# Designing a minibinder against FlgN

Our target is the FlgN protein from an unclassified Dehalobacter.

Target sequence: MPKKTIRALLEIYQRLLPQCEQHLAVLTEYNKVLDDYQTSKQDKKTLSHPETADALVLTDQEEIFDALLQKFSETRAQTFVGFKSNIDKTSQLKNELCQAIGVLQFRNELLKSYLSDAEYRQFCEVHDALRISLDKIREIDQQIIPKIQTELESVKIELFRIRGVKKMKFAYGSPVSREPRFIDKSK

Starting binder: MSKLNKNMSYEERREAFLRDLKEYFEKNFEDDIGGSVFIPYGLALFDIDYFIELIAERREERRRR

Backbone model:
């Protein structure tokens, strides 16, 4: 029953498409939020001294970003599970088609033999629209990912400073001249 | 949260995670739709989770003064 399986595959692609568009809107919003956060942080940096040895003060901006990042992480994790589930199902359907047809590898062109010209054109149109939408998601993630990585580095730097100050305070009576694992500092 | 070996650097843990993602998508999907989006997407999720972990450590360090 290749045609029934092909119809199920198309239905999954048709359901994925609006999900991808909704997710793209979410990513666009988060990209803007990250831009706004970075601008606000830069303004406060010119008015404060974040390099002080005792960086125990938590700013309102850090609390806001932490809350937004938690929500963002939850949203992305749920979306990833949903996408993965749908992609796994398409993989199962493609394997069923390959078995029924007697081929080792699925290709969209195999569907020509089981669909009318109009049906095959519809399948290709939906598939192409989905690919375009997924490409847009990748493009905006390429903007988002570096912004997150930048914030990760600044958190690591501050944490290193806090731990360095505490080690100096506790090791004050120790004669150890530390060159501890400075290799990690080159990263 | 602490799934990754703590003896590994961030970059080593990230590379191991990337390798696992590539193996999964290469074995289960042969077209470009899945892997080209979901590998970078999974890496972003990894980075976000690690970032949350570091923020929690910073909060704890600040509280333990």

All the structures and binding effects we discuss come from prediction, and none has been measured in a laboratory.

## 1. F29P, I33V, P40E and R62K

We begin with F29P, I33V, P40E and R62K, and predicted affinity falls. At the end of the binder's first helix, proline gives up F29's packing on target I87. The loop's V33 trades target L134 for L130. In the second helix, E40 gains a salt bridge to target R138, and K62 keeps those to target E62 and E158. The pose shifts, and we cannot single out a cause.

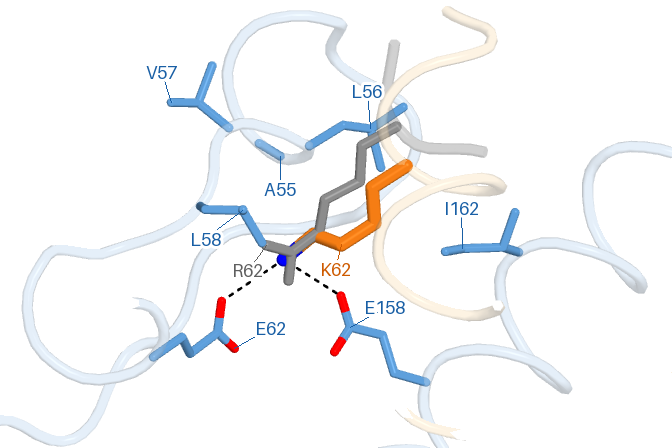
R62K beside target E62, E158 and I162, with the old side chain gray, the new one orange and target residues blue. Here and below, any dashes link polar atoms that lie close in one sampled model; some don't hold up in repeat predictions, and the text doesn't count them.

## 2. R62H

R62H alone is predicted to weaken binding. Histidine loses arginine's salt bridges, instead hydrogen-bonding to the backbone of target L56 and packing on L56, V57, L58 and I162. Farther away, binder F29, A44 and I48 lose hydrophobic contacts, so the missing charge need not be the explanation.

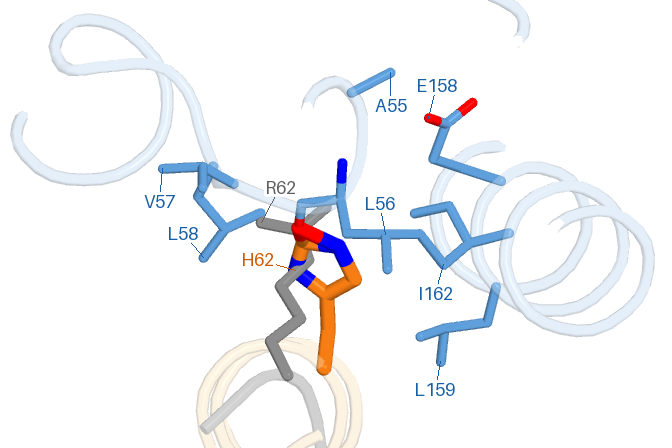
R62H near target L56, V57, L58 and I162.

## 3. F38Q, P40A, Y50D and R62K

With F38Q, P40A, Y50D and R62K, predicted binding is reduced. K62 retains the salt bridges, and A40 makes a backbone hydrogen bond to target R76. But polar Q38 lets go of target F83 and I87, and D50 leaves target L152. Uncovering those greasy surfaces is a plausible cost.

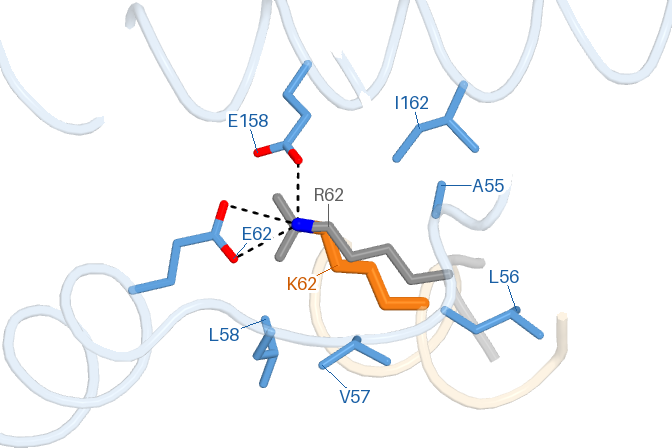
R62K near target L56, E62, E158 and I162.

## 4. R14N and L54F

The pair R14N and L54F is far inferior by the score. Binder position 14 has no stable contact either way. F54 keeps leucine's packing on target L152 and K156 and adds L159, while binder F51 loses target V155. The ring may disturb its neighbors, but the contacts hardly explain so large a drop.

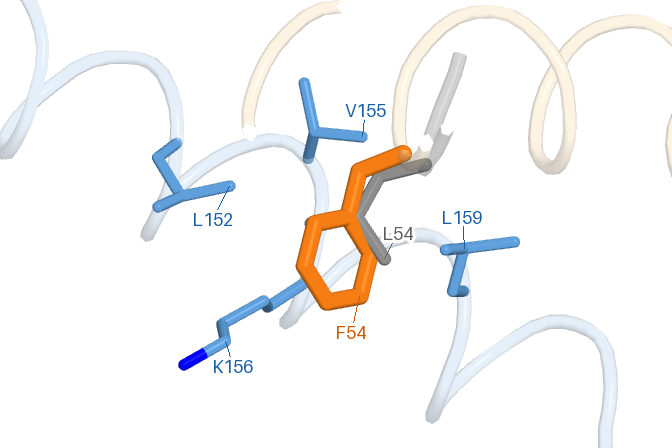
L54F among target L152, V155, K156 and L159.

## 5. I33V, F38L, R62A and R65Q

Next come I33V, F38L, R62A and R65Q, and predicted affinity rises. As the pose shifts, V33 keeps target H127 and exchanges L134 for Y13 and L130. L38 covers target F83 and I87 with a smaller hydrophobic side chain, and terminal Q65 settles on target I162. A62 gives up its salt bridges, so they are dispensable in this combination. No mutation earns individual credit, and all four go into the current lead.

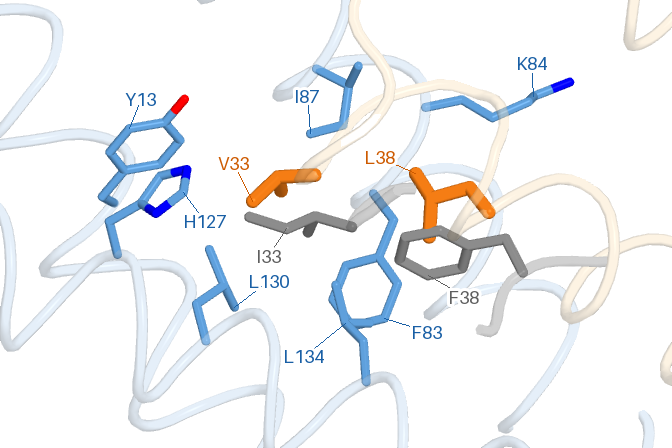
I33V and F38L with target Y13, F83, I87, H127 and L130.

## 6. F25Y, K27Y, L38F and F51E

Together, F25Y, K27Y, L38F and F51E are predicted to diminish binding sharply. The binder cannot be placed reliably, so we have only the old contacts. F25 and L38 pack around target I87, K27's backbone hydrogen-bonds to target S91, and F51 rests on target I145 and Q149. Putting a charge in place of F51's ring is a reasonable suspect, though it is not tested alone.

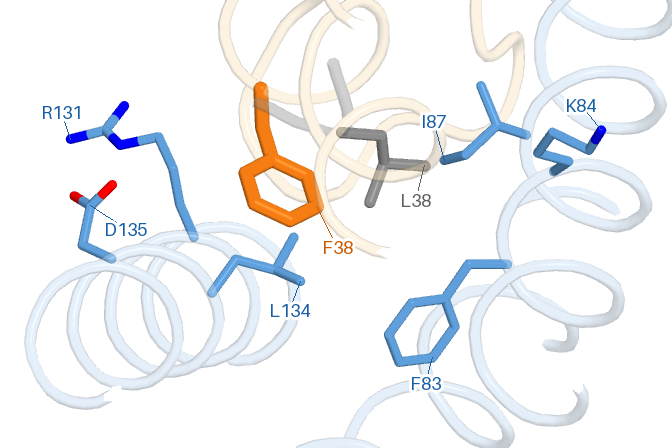
L38F laid onto the earlier design's pose, near target F83, K84 and I87.

## 7. V37Q

V37Q, early in the binder's second helix, is predicted to strengthen binding. Valine simply packs on target L134. Glutamine keeps that contact, and its amide hydrogen-bonds to target D135 and the backbone of R131. We can infer that this site suits a side chain with a nonpolar stem and a polar tip, although the pose also moves. This candidate becomes the current lead.

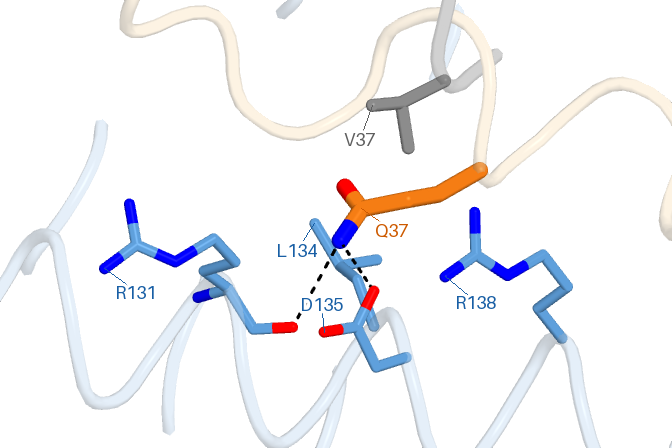
V37Q beside target R131, L134 and D135.

## 8. N28T and Y41I

With N28T and Y41I, predicted binding is essentially unchanged. T28 gains packing on target I87 and S91. I41 loses tyrosine's hydrogen bonds to target H23 and R76, but stays on F80 and I137 and adds L134 and R138. Gains and losses may balance, and we keep the current lead.

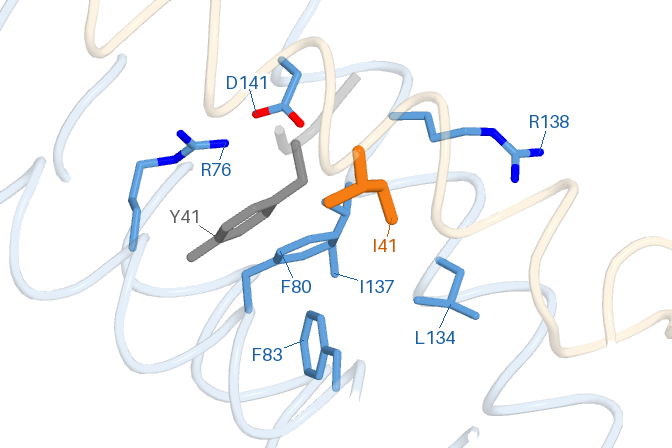
Y41I among target R76, F80, L134, I137 and R138.

## 9. Y10R, K27F, Y41W and L54R

The candidate carrying Y10R, K27F, Y41W and L54R is inferior by the score. W41 preserves much of tyrosine's packing without its hydrogen bonds, and F27 finds no lasting partner. R10 leaves target L152, while R54 holds L152 but loses V155, K156 and L159. Charged side chains probably serve this largely hydrophobic stretch poorly.

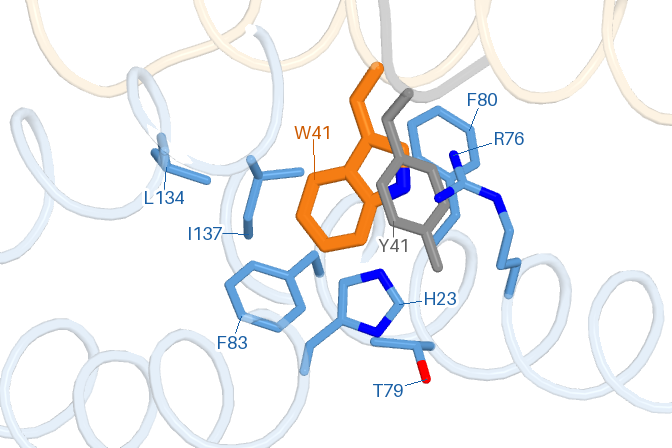
Y41W among target H23, T79, F80, F83 and I137.

## 10. D49L and R59E

When we make D49L and R59E, predicted affinity falls steeply, and no trustworthy pose emerges. In the current lead, D49 hydrogen-bonds to target S73 and R59 forms a salt bridge with target D66. Leucine cannot make that hydrogen bond, and glutamate would face a like charge. Either change could be responsible.

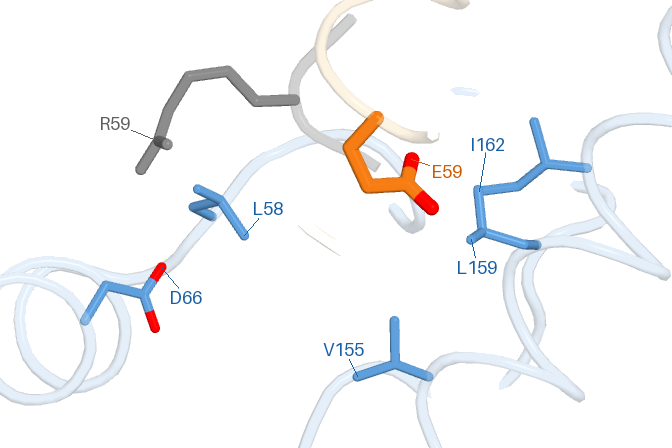
R59E laid onto the earlier design's pose, near target D66.

## 11. G42W and A44E

G42W with A44E is predicted to weaken binding greatly. W42 packs on target F80, which glycine only grazes, but binder L21 and F25 lose their hold on that ring. E44 keeps alanine's contact with target I145 and forms a salt bridge to R138, yet sits close to the negative D141. Crowding and repulsion may outweigh the new contacts.

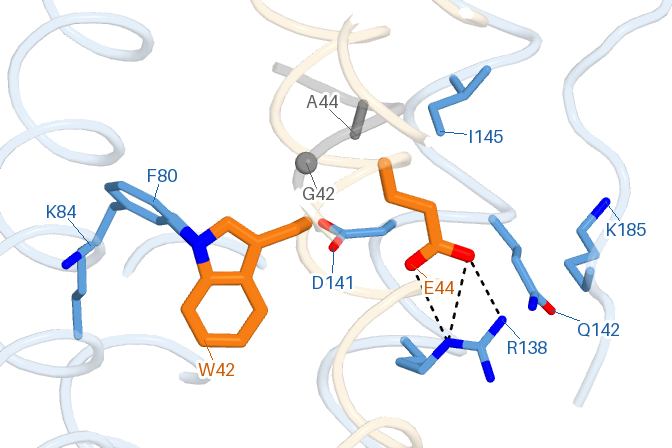
G42W and A44E with target F80, R138, D141 and I145.

## 12. K27Q, I48Q, L54F and E61A

After K27Q, I48Q, L54F and E61A, predicted binding is greatly reduced. Q48 hydrogen-bonds to target R76 but abandons isoleucine's packing on L69, F72 and S73. A61 loses salt bridges to target R163 and K166, F54 loses target V155, and Q27 has no stable partner. Both packing and charge pairing suffer, and we cannot separate their effects.

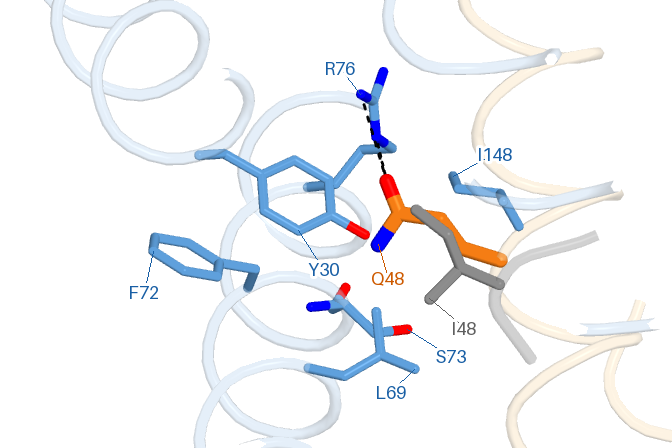
I48Q among target Y30, L69, F72, R76 and I148.

## 13. I55R and R58N

I55R and R58N leave predicted affinity about level. N58 keeps target V155 but loses L159 and the salt bridge to E158. Meanwhile R55, where isoleucine merely packs on target D66, forms salt bridges to target E62 and D66 and a hydrogen bond to target Y37. One arginine may compensate for the other, and the current lead stands.

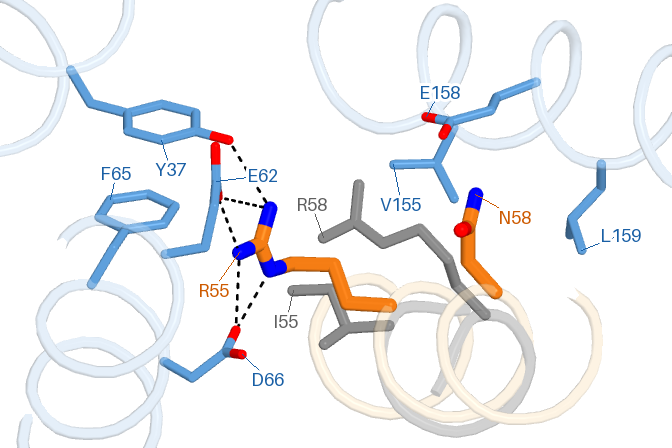
I55R and R58N with target Y37, E62, D66, V155 and E158.

## 14. F25K, V33P, L45Q and Q65R

The combination F25K, V33P, L45Q and Q65R is far inferior by the score. K25 loses phenylalanine's packing on target F80 and K84. P33 keeps most of valine's partners but drops target R131, and binder Q37 loses its hydrogen bond to target D135. Q45 adds hydrogen bonds to target S73 and R76, and R65 touches target A55. The lost ring or the stiffened loop could be to blame.

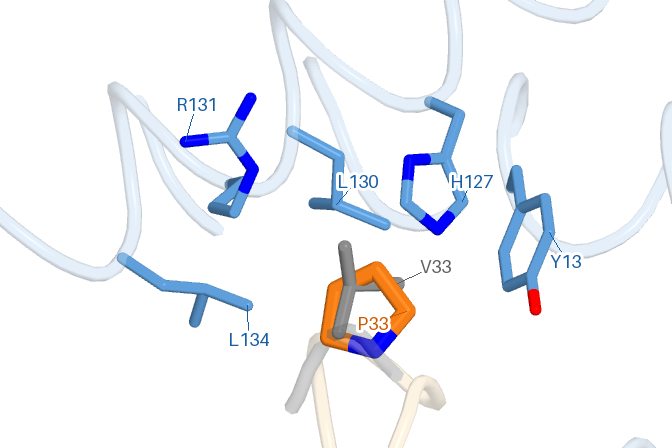
V33P near target Y13, H127, L130 and R131.

## 15. P40I and L45Q

P40I with L45Q is predicted to boost binding. I40 keeps proline's packing on target R138, loses Q142, and may suit a helix better. Q45 gives up leucine's contacts with target A77 and F80, but hydrogen-bonds to R76 and to both the side chain and backbone of S73. Glutamine appears to fit this polar spot, so the previous drop probably came from its companions. Both mutations enter the current lead, with the credit shared.

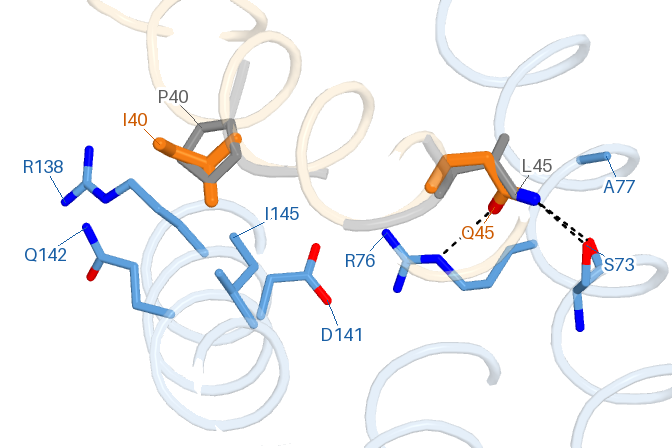
P40I and L45Q with target S73, R76, A77, R138 and Q142.

## 16. I40N and E57D

With I40N and E57D, predicted affinity falls. N40 still packs on target R138. D57 keeps glutamate's charge but loses both the salt bridge to target R163 and the packing on L159. The shorter reach is a plausible cause, though the pose also shifts.

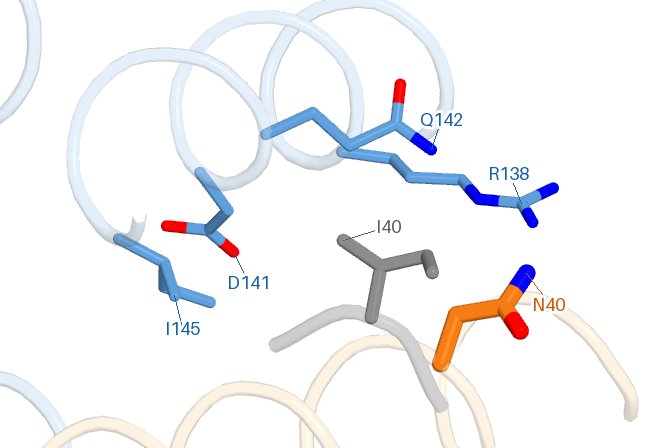
I40N near target R138, D141, Q142 and I145.

## What FlgN asks of a binder

The best design is candidate 15, which carries I33V, V37Q, F38L, P40I, L45Q, R62A and R65Q. Its interface is confidently modelled, and it is far superior to the start by the score.

Final binder: MSKLNKNMSYEERREAFLRDLKEYFEKNFEDDVGGSQLIIYGLAQFDIDYFIELIAERREEARRQ

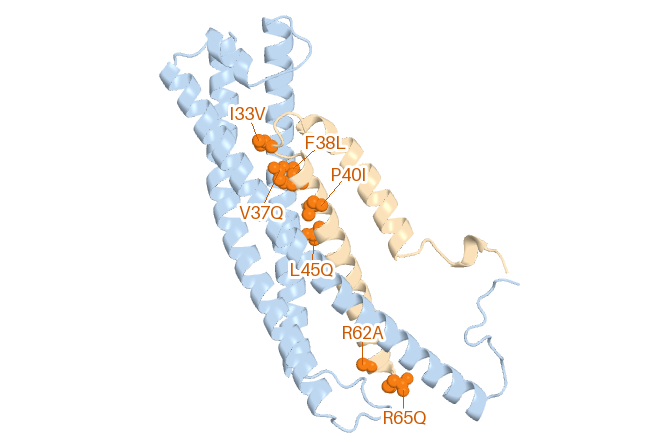
The final complex, with the target pale blue, the binder pale orange and side chains that differ from the start as orange spheres.

Most mutations come in groups, so our advice on individual positions is tentative. The predictions favor hydrophobic side chains along the target's helices: binder F25, L38 and Y41 around target F80 and F83, binder V33 at target H127 and L130, and binder I48, Y50, F51 and L54 across target L69, I148, L152 and V155. Isoleucine appears tolerable at binder position 41.

Beside that packing, they favor polar groups that reach a partner. The clearest case is binder Q37 at target D135, while binder Q45 and D49 engage target S73. They also favor matched charges, with binder R59 facing target D66, and binder E57 and E61 facing target R163. The salt bridges from binder position 62 appear optional.

The predictions disfavor candidates that put polar or charged residues at binder positions 25, 38, 48, 50 or 51, phenylalanine or arginine at 54, or tryptophan at 42 together with glutamate at 44. Reversing the charge at 59 or shortening the side chain at 57 also looks risky.